# Design review: an antibody Fv against KhpA

Target, the bacterial RNA-binding protein KhpA: MVTMEEELIAYIARALVDRPGEVTVTKSPGEGLEILQLRVASEDVGKVIGKHGRIARALRTLLSASAHASQTRYALEIID

Starting Fv: VH: QVQLKQSGPGLVQPSQSLSITCTVSGFPLKDYAVHWVRQSPGKGLEWLGVIMGRGTKFYNTPFTSRLSINKDNSKSQVFFKMNSLQSNDTAIYYCARFVYFNIGTGDYWGQGTLVTVSA VL: DILLTQSPVILSVSPGERVSFSCRASQSVFNLLHWYQQRTNGSPRLLIKYSNFRTSGIPSRFSGSGSGTDFTLSINSVESEDIADYYCQQSEGRLGTFGAGTKLELK

Here is the predicted structure of the unmutated complex.
């Protein structure tokens, strides 16, 4: 099932990009760490990273807060 | 078996260009990011730039005006070009595979290319 | 830029000793802190990813800990093959930065 964290990241990314239909979030399970892979169209990568990386940092801050509630550690990776 | 093999020159005249080819095997370039890092006694390890699997590129700010990274997925080659070299660009230059998750299992580096910029 | 400060600059040890390497970030990097080993004349080798996950093939004597700004790499019983330089690297943004390194040497 898609987790709340996956839905949250996808929702925000779709609001930020020019090609929301190409946004996917997948999860790579690991031992005590879940790696969320945010894929966007190549021309949209800069939009989800943001100036000076501030958008990516905001996304990771939200995941950190949500992970406290869900007791799961996440790492967010942005890929094209 | 994953390998990254680097070519390119060892000695460069000031103000000239550096070109290094990183030939990869054991993985498809379309699925992985290739990063470039240099190492010098004065600045240690310094990240230069990346070309991502689908071609997205980012360059470290001091290099944006003189660095170009390109690739040919069908030839499994990544091309690094830096213009206007000065003596402080003397370093060992590395290409490295990062899984498109930034850092991945089995992170692999090329053997390095020593570049000396003569006075 | 996120500055990574490694300490100490040099660790001098005898085989069998426990050692720890410190890396401090100028701002939180969450768990996006990674450790590399570099032997003389070698390329960097990834040891630990995401603060505490050992890469495949890395001996269990290596471990990592920490989150946010303070991180530690430990070797619980140093072997002669561990003599190398050790670097931390953060990947919080698209711009990865490295610490200046800590040299591990034999007494």
């Amino acid at each position: 099932m898609v987790t709340m964290e996956e839905e949250l990241i996808a929702y925000i990314a779709r609001a930020l990009v020019d090609r929301p239909g190409e946004v996917t979030v997948t999860k790579s399970p690991g031992e005590g760490l879940e790696i969320l892979q945010l894929r966007v169209a190549s021309e949209d990568v800069g939009k989800v990273i943001g100036k000076h990386g501030r958008i990516a940092r905001a996304l990771r801050t939200l995941l950190s807060a949500s992970a406290h509630a869900s007791q799961t550690r996440y790492a967010l990776e942005i890929i094209d | 078996q994953v390998q990254l093999k680097q070519s390119g020159p060892g000695l460069v005249q000031p103000s000239q260009s550096l070109s290094i080819t990183c030939t990869v095997s054991g993985f498809p370039l379309k699925d992985y990011a290739v990063h470039w890092v240099r190492q010098s006694p004065g600045k240690g390890l310094e990240w230069l730039g990346v070309i991502m699997g689908r071609g997205t590129k980012f360059y470290n700010t001091p290099f944006t005006s003189r660095l170009s990274i390109n690739k040919d997925n069908s030839k499994s080659q990544v091309f690094f070009k830096m213009n206007s070299l000065q003596s402080n660009d003397t370093a060992i230059y590395y290409c490295a595979r990062f899984v498109y998750f930034n850092i991945g299992t089995g992170d692999y580096w090329g053997q390095g290319t020593l570049v000396t910029v003569s006075a | 830029d996120i500055l990574l400060t490694q300490s100490p600059v040099i660790l001098s040890v005898s085989p069998g000793e426990r050692v720890s390497f410190s890396c401090r970030a100028s701002q939180s990097v969450f768990n996006l802190l990674h450790w590399y080993q570099q032997r003389t004349n070698g390329s960097p080798r990834l040891l630990i990813k995401y603060s505490n996950f050992r890469t495949s093939g890395i001996p269990s004597r290596f471990s990592g800990s920490g989150s946010g700004t303070d991180f530690t790499l430990s070797i619980n019983s140093v072997e002669s093959e561990d003599i190398a330089d050790y670097y931390c690297q953060q990947s919080e943004g698209r711009l990865g930065t490295f610490g200046a390194g800590t040299k591990l040497e034999l007494k």

Numbering is sequential along each chain. Binder residues carry VH or VL, and unlabelled residues are the target's. All structures are models, and the binding effects are predicted from them, not measured.

The site spans helices and strands. CDR-H2 meets V45, I49 and the terminal I79 and D80. CDR-L1 and CDR-L3 face the basic helix bearing R57 and R60, while CDR-L2 reaches L33, A75 and E77. Each design modifies the reference, the best so far, initially the starting Fv.

Design 1. With VL F53->Y / VL E92->F / VL G93->D, the modelled complex seems far more loosely bound. VL E92 forms salt bridges with R57 and R60, whereas phenylalanine keeps only contact with R57, and CDR-L1 loses that arginine. The tyrosine preserves the old contacts and the aspartate adds little, so lost charge pairing may contribute.

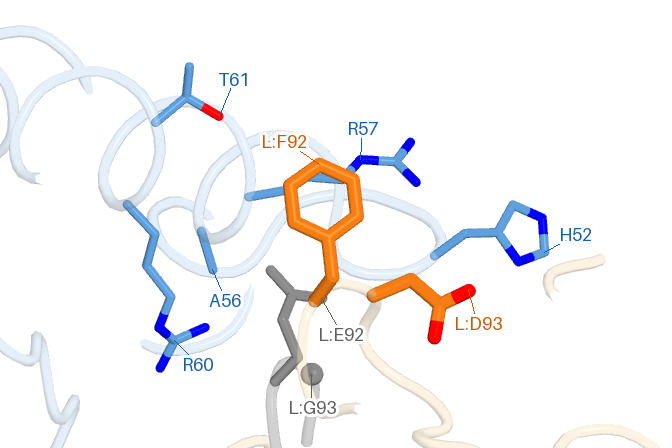
VL E92->F / VL G93->D near H52, R57 and R60, with old side chains gray, new ones orange and target residues blue. Throughout, dashed lines are the polar contacts of just the one model drawn; the text goes by what most predictions agree on, which may be fewer bonds.

Design 2. For VH G55->R / VH N102->R / VL F30->M / VL G93->Y, the prediction is strongly unfavorable. The VL F30 ring lies across R57, R60, T61 and S64; methionine retains only R60. VH position 55 also loses its backbone hydrogen bond to D80. New contacts from VH R102 to E77 and VL Y93 to I49 apparently cannot compensate.

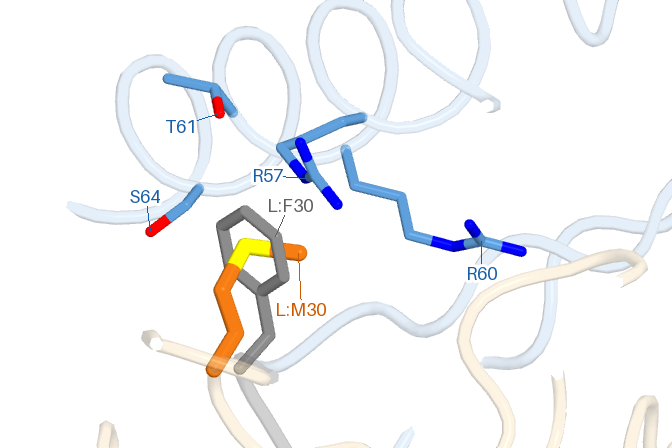
VL F30->M beside R57, R60, T61 and S64.

Design 3. Think of VH G53->F / VL F30->I / VL S91->A / VL G93->N as a large downgrade to predicted binding. VH F53 gains I79 and a backbone bond to D80, but VL I30, like methionine, reaches only R60. CDR-L1 again lets go of R57, while the CDR-L3 replacements only graze the target.

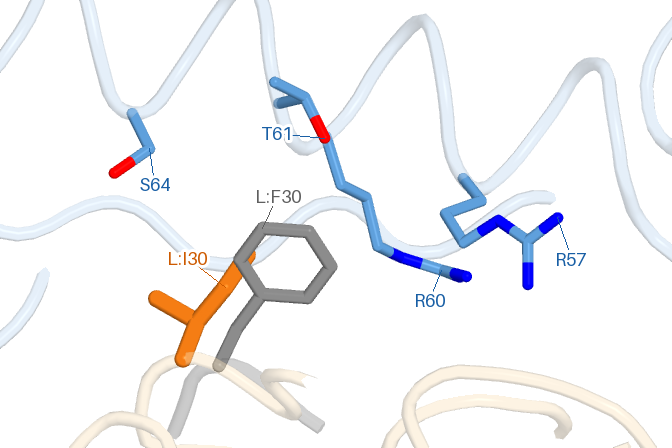
VL F30->I beside R57, R60, T61 and S64.

Design 4. VH M52->F / VH Y100->F greatly weakens the predicted interaction. Both original residues rest against I79, and the methionine also meets D80. The variant cannot be placed reliably, so no contacts explain why such modest changes cost so much.

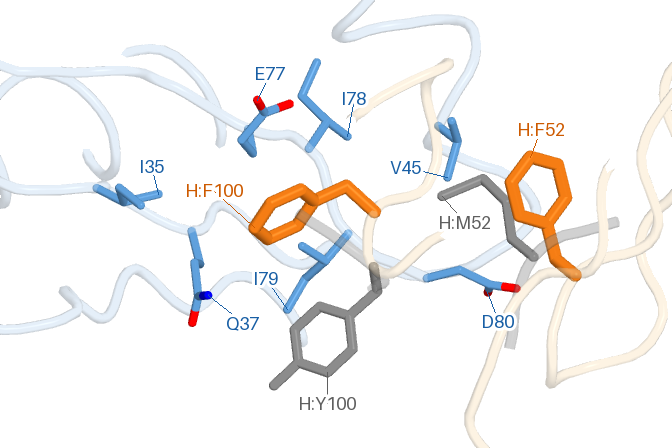
VH M52->F / VH Y100->F near E77, I79 and D80.

Design 5. With VH M52->F / VH Y100->F / VH F101->L / VL V29->I, the Fv again seems much more loosely bound in the model. VH F101 only brushes the strands and VL V29 has no stable contact. Changing them does not rescue the previous pair, and placement remains uncertain.

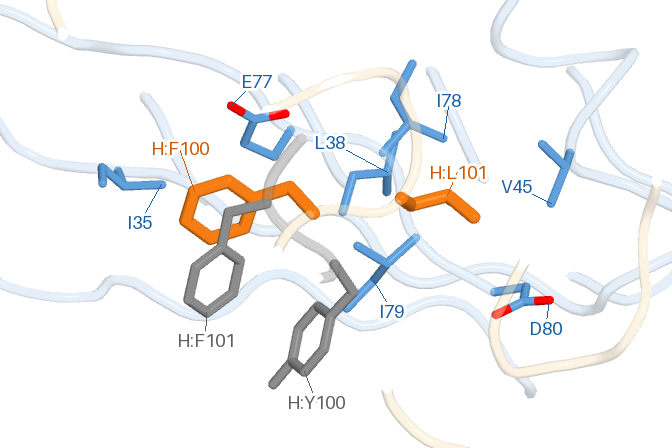
VH Y100->F / VH F101->L, laid onto the reference pose, near I35, E77 and I79.

Design 6. The computed effect of VH T56->I / VH F101->T / VL E92->W is highly unfavorable. Isoleucine lacks the hydroxyl with which VH T56 bonds to S42 and D80, and tryptophan cannot form the VL E92 salt bridges. Without a dependable pose, no cause can be assigned.

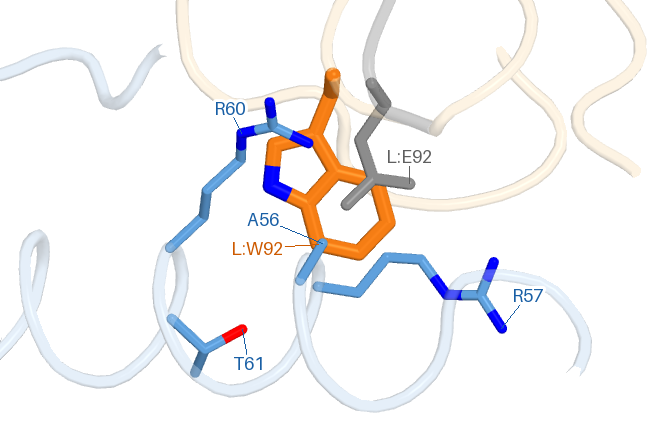
VL E92->W near A56, R57, R60 and T61.

Design 7. VH T56->K / VL F30->D / VL E92->Q amounts to a steep downgrade in predicted binding. It puts a long cation beside V45 and D80, and removes both the ring and the salt bridges that hold the basic helix. The binding geometry is unresolved.

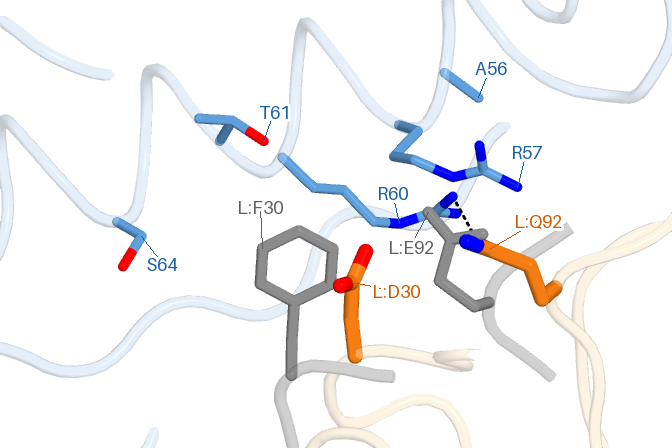
VL F30->D / VL E92->Q near R57, R60 and S64.

Design 8. VH G53->A / VH G55->P / VL S28->K / VL N31->Y is expected to weaken the interaction sharply, and yields no trustworthy placement. Proline lacks a backbone NH and may disturb the loop around D80. Lysine brings positive charge near R57, which VL S28 binds through a backbone hydrogen bond.

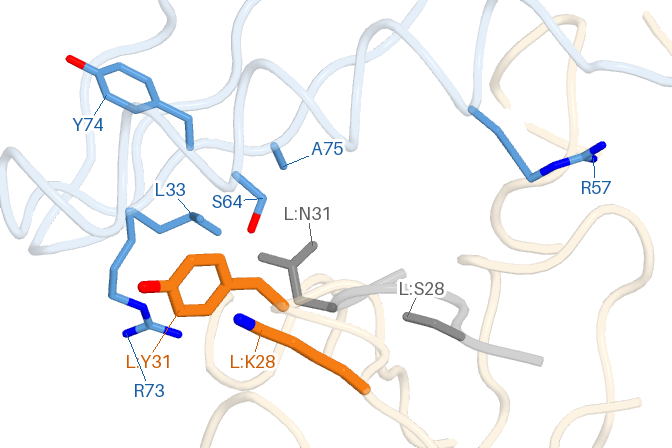
VL S28->K / VL N31->Y near R57, R73 and A75.

Design 9. With VH M52->F / VL L32->Y / VL S91->H, the modelled complex seems more tightly bound, and this becomes the reference. VL L32 touches only R60; tyrosine also reaches A75 and hydrogen-bonds to R60 and the L76 backbone. VL H91 bonds to E77, where serine merely grazed R60. VH F52 keeps I79 and D80, so the gain plausibly comes from the longer polar VL side chains reaching the strand.

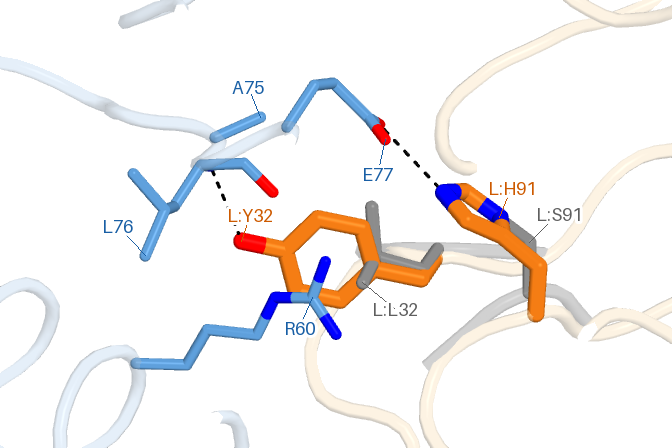
VL L32->Y / VL S91->H with R60, A75, L76 and E77.

Design 10. VH F52->V / VH R54->T / VH F58->Y / VL R94->K is predicted to be very unfavorable. Shorter residues at VH 52 and 54 may leave I79 and D80 poorly covered, and the tyrosine adds a hydroxyl near V45 and I49. The pose is too uncertain to confirm either effect.

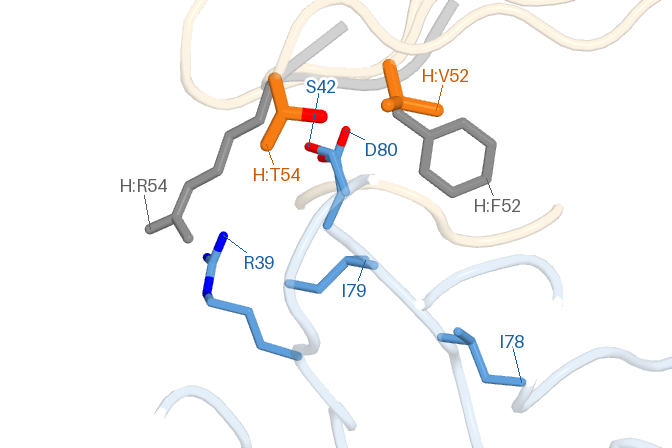
VH F52->V / VH R54->T, laid onto the reference pose, near R39, I79 and D80.

Design 11. Think of VH T56->A / VL E92->F as an upgrade to predicted binding; both carry forward. Alanine gives up a side-chain bond to D80 but keeps the backbone bond and fits against S42 and V45. VL F92 loses the salt bridges yet lies along both R57 and R60, retaining the backbone bond to R60, and VL H91 gains another. Aromatic rings can stack against arginine, and the contrast with design 1 suggests that the surrounding residues matter.

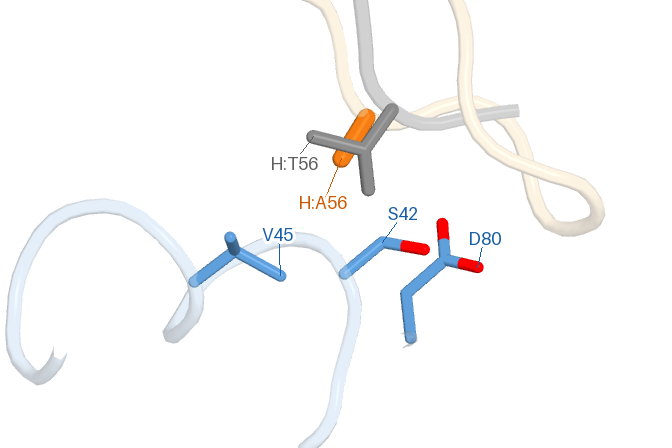
VH T56->A beside S42, V45 and D80.

Design 12. VH A56->R / VH Y100->P / VL F53->L / VL G93->V substantially weakens the computed interaction. Arginine loses alanine's close fit and its bond to D80, suggesting too little room. VH F52 slips off I79, and VL L53 lacks the old ring's contact with R73. The proline still touches E77.

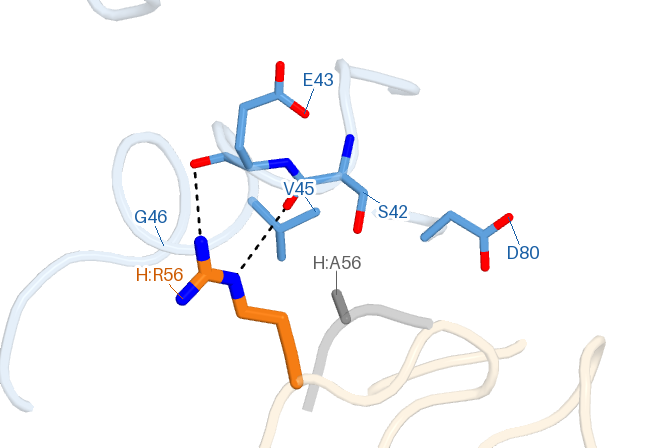
VH A56->R near S42, E43, V45 and D80.

Design 13. With VH R54->Q / VL F92->Y / VL G93->Y, the complex seems far more loosely bound in the prediction. Glutamine removes a like-charge approach to R39, but also contact with it and a bond to the D80 backbone. VL Y92 adds hydrogen bonds to T61 and the R57 backbone, while VL Y93 hardly engages. These mixed changes do not explain so large a drop.

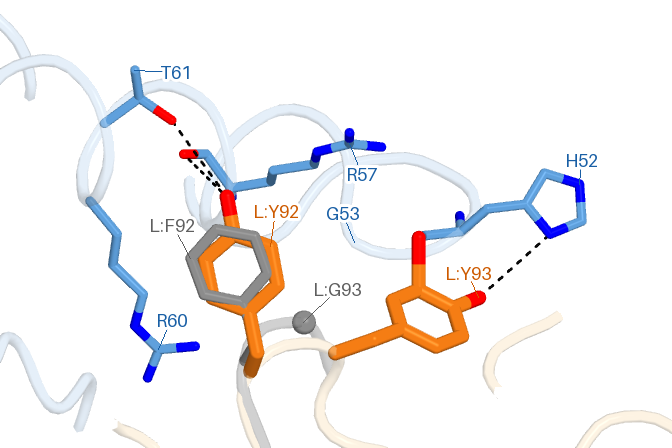
VL F92->Y / VL G93->Y near H52, R57, R60 and T61.

Design 14. The prediction for VH G53->Y / VH I103->V / VL F92->W is unfavorable. The tyrosine gains I79, but valine loses isoleucine's hydrophobic contacts with L33 and I35. Tryptophan reaches T61 as VL F30 leaves it, and forfeits the backbone bond to R60, perhaps through excess bulk.

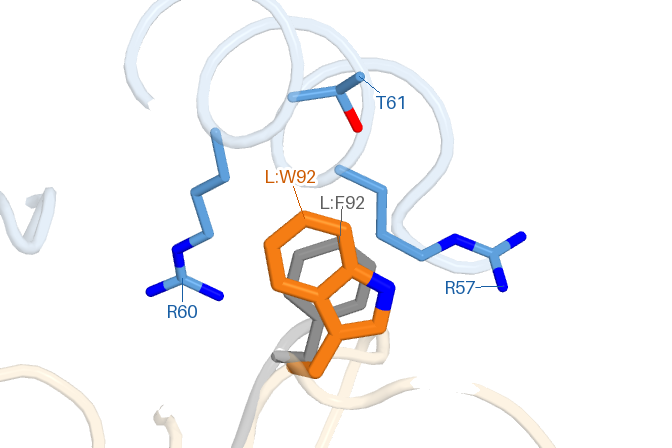
VL F92->W against R57, R60 and T61.

Design 15. VH A33->K / VH F58->R / VL F30->D / VL R94->G counts as an upgrade to predicted binding and becomes the reference. VH K33 reaches the I78 backbone, where alanine made no contact. VH R58 gives up V45 and G46 but keeps I49 and bonds to the G50 backbone. VL D30 trades ring contacts with T61 and S64 for a hydrogen bond to S64, and VL G94 sheds only glancing contacts. The VL F30 ring may be dispensable now that VL F92 covers the arginines.

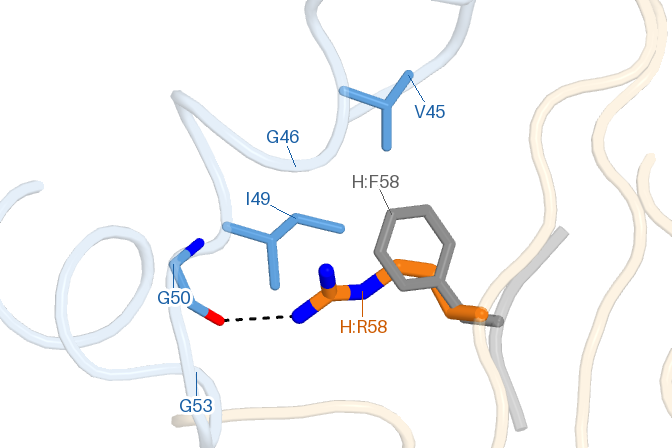
VH F58->R near V45, I49 and G50.

Design 16. VH A56->N / VL Y50->I weakens the predicted interaction. Asparagine keeps V45 and adds hydrogen bonding to S42. Isoleucine keeps L33 and gains a backbone bond to R73, but loses tyrosine's contact with A75 and hydrogen bond to E77. That loss may outweigh the gains, though neither replacement is tested alone.

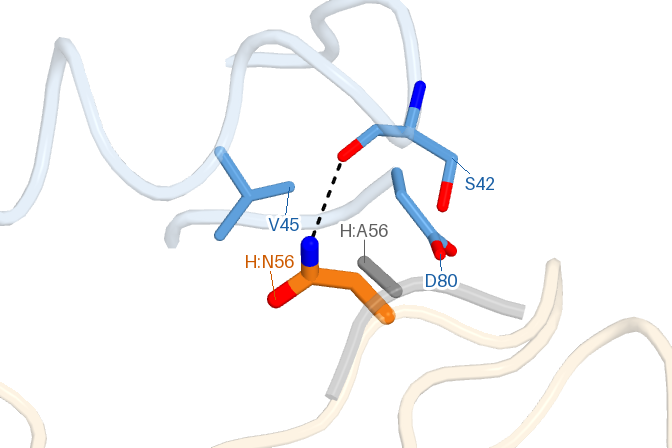
VH A56->N beside S42, V45 and D80.

Design 17. With VH F52->D / VL N31->D / VL G94->L / VL L95->R, the modelled complex seems much more loosely bound. VH D52 abandons V45 and I79 and puts negative charge near D80. The pose shifts, breaking the bonds from VH K33 to I78 and VH G53 to D80. VL D31 gains a salt bridge with R73, while the CDR-L3 replacements add almost nothing.

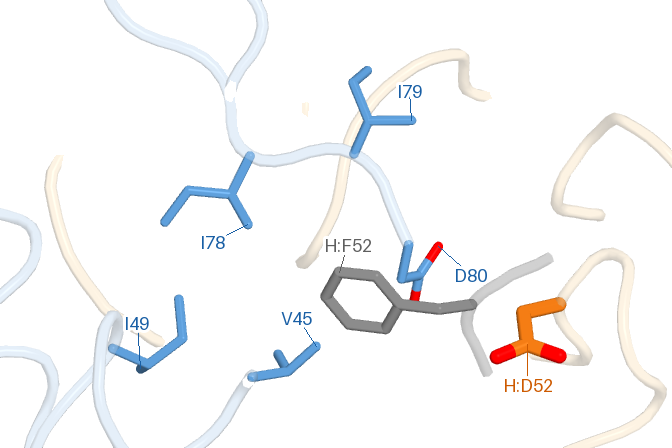
VH F52->D near V45, I79 and D80.

Design 15 is the best overall, with a confidently modelled interface and far stronger predicted binding than the start. It combines the replacements from designs 9, 11 and 15.

Final Fv: VH: QVQLKQSGPGLVQPSQSLSITCTVSGFPLKDYKVHWVRQSPGKGLEWLGVIFGRGAKRYNTPFTSRLSINKDNSKSQVFFKMNSLQSNDTAIYYCARFVYFNIGTGDYWGQGTLVTVSA VL: DILLTQSPVILSVSPGERVSFSCRASQSVDNYLHWYQQRTNGSPRLLIKYSNFRTSGIPSRFSGSGSGTDFTLSINSVESEDIADYYCQQHFGGLGTFGAGTKLELK

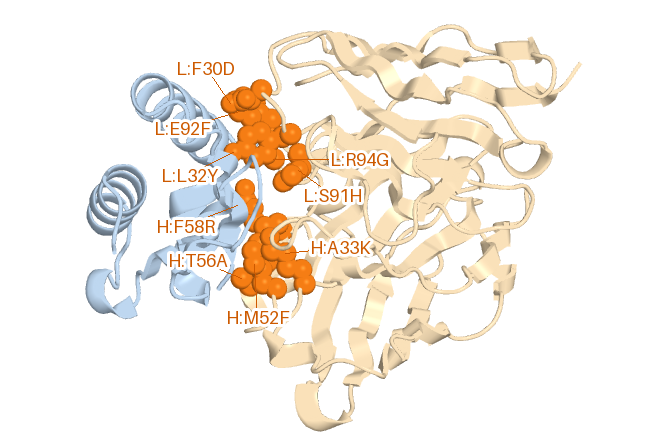
The final complex, with KhpA pale blue, the Fv pale orange and side chains that differ from the start as orange spheres.

Because replacements come in groups, preferences at single positions are inferences. Around V45, I79 and D80, the predictions favor a large hydrophobic residue at VH 52, arginine at VH 54, alanine at VH 56, and glycines at VH 53 and 55 within a loop whose backbone holds D80. Long hydrogen-bond donors at VH 33 and 58 reach the I78 and G50 backbones.

Along A75 to E77, they favor polar rings: VL Y32, VL Y50 and VL H91. L33 suits the hydrophobic VH I103 and VL F53. On the basic helix, they favor VL F92 against R57 and R60, accompanied by VL D30 at S64.

They argue against long side chains at VH 56, small or acidic ones at VH 52, and replacing VH Y100, VL G93 or the CDR-H2 glycines. Extra hydrogen bonds or salt bridges do not by themselves ensure better predicted binding.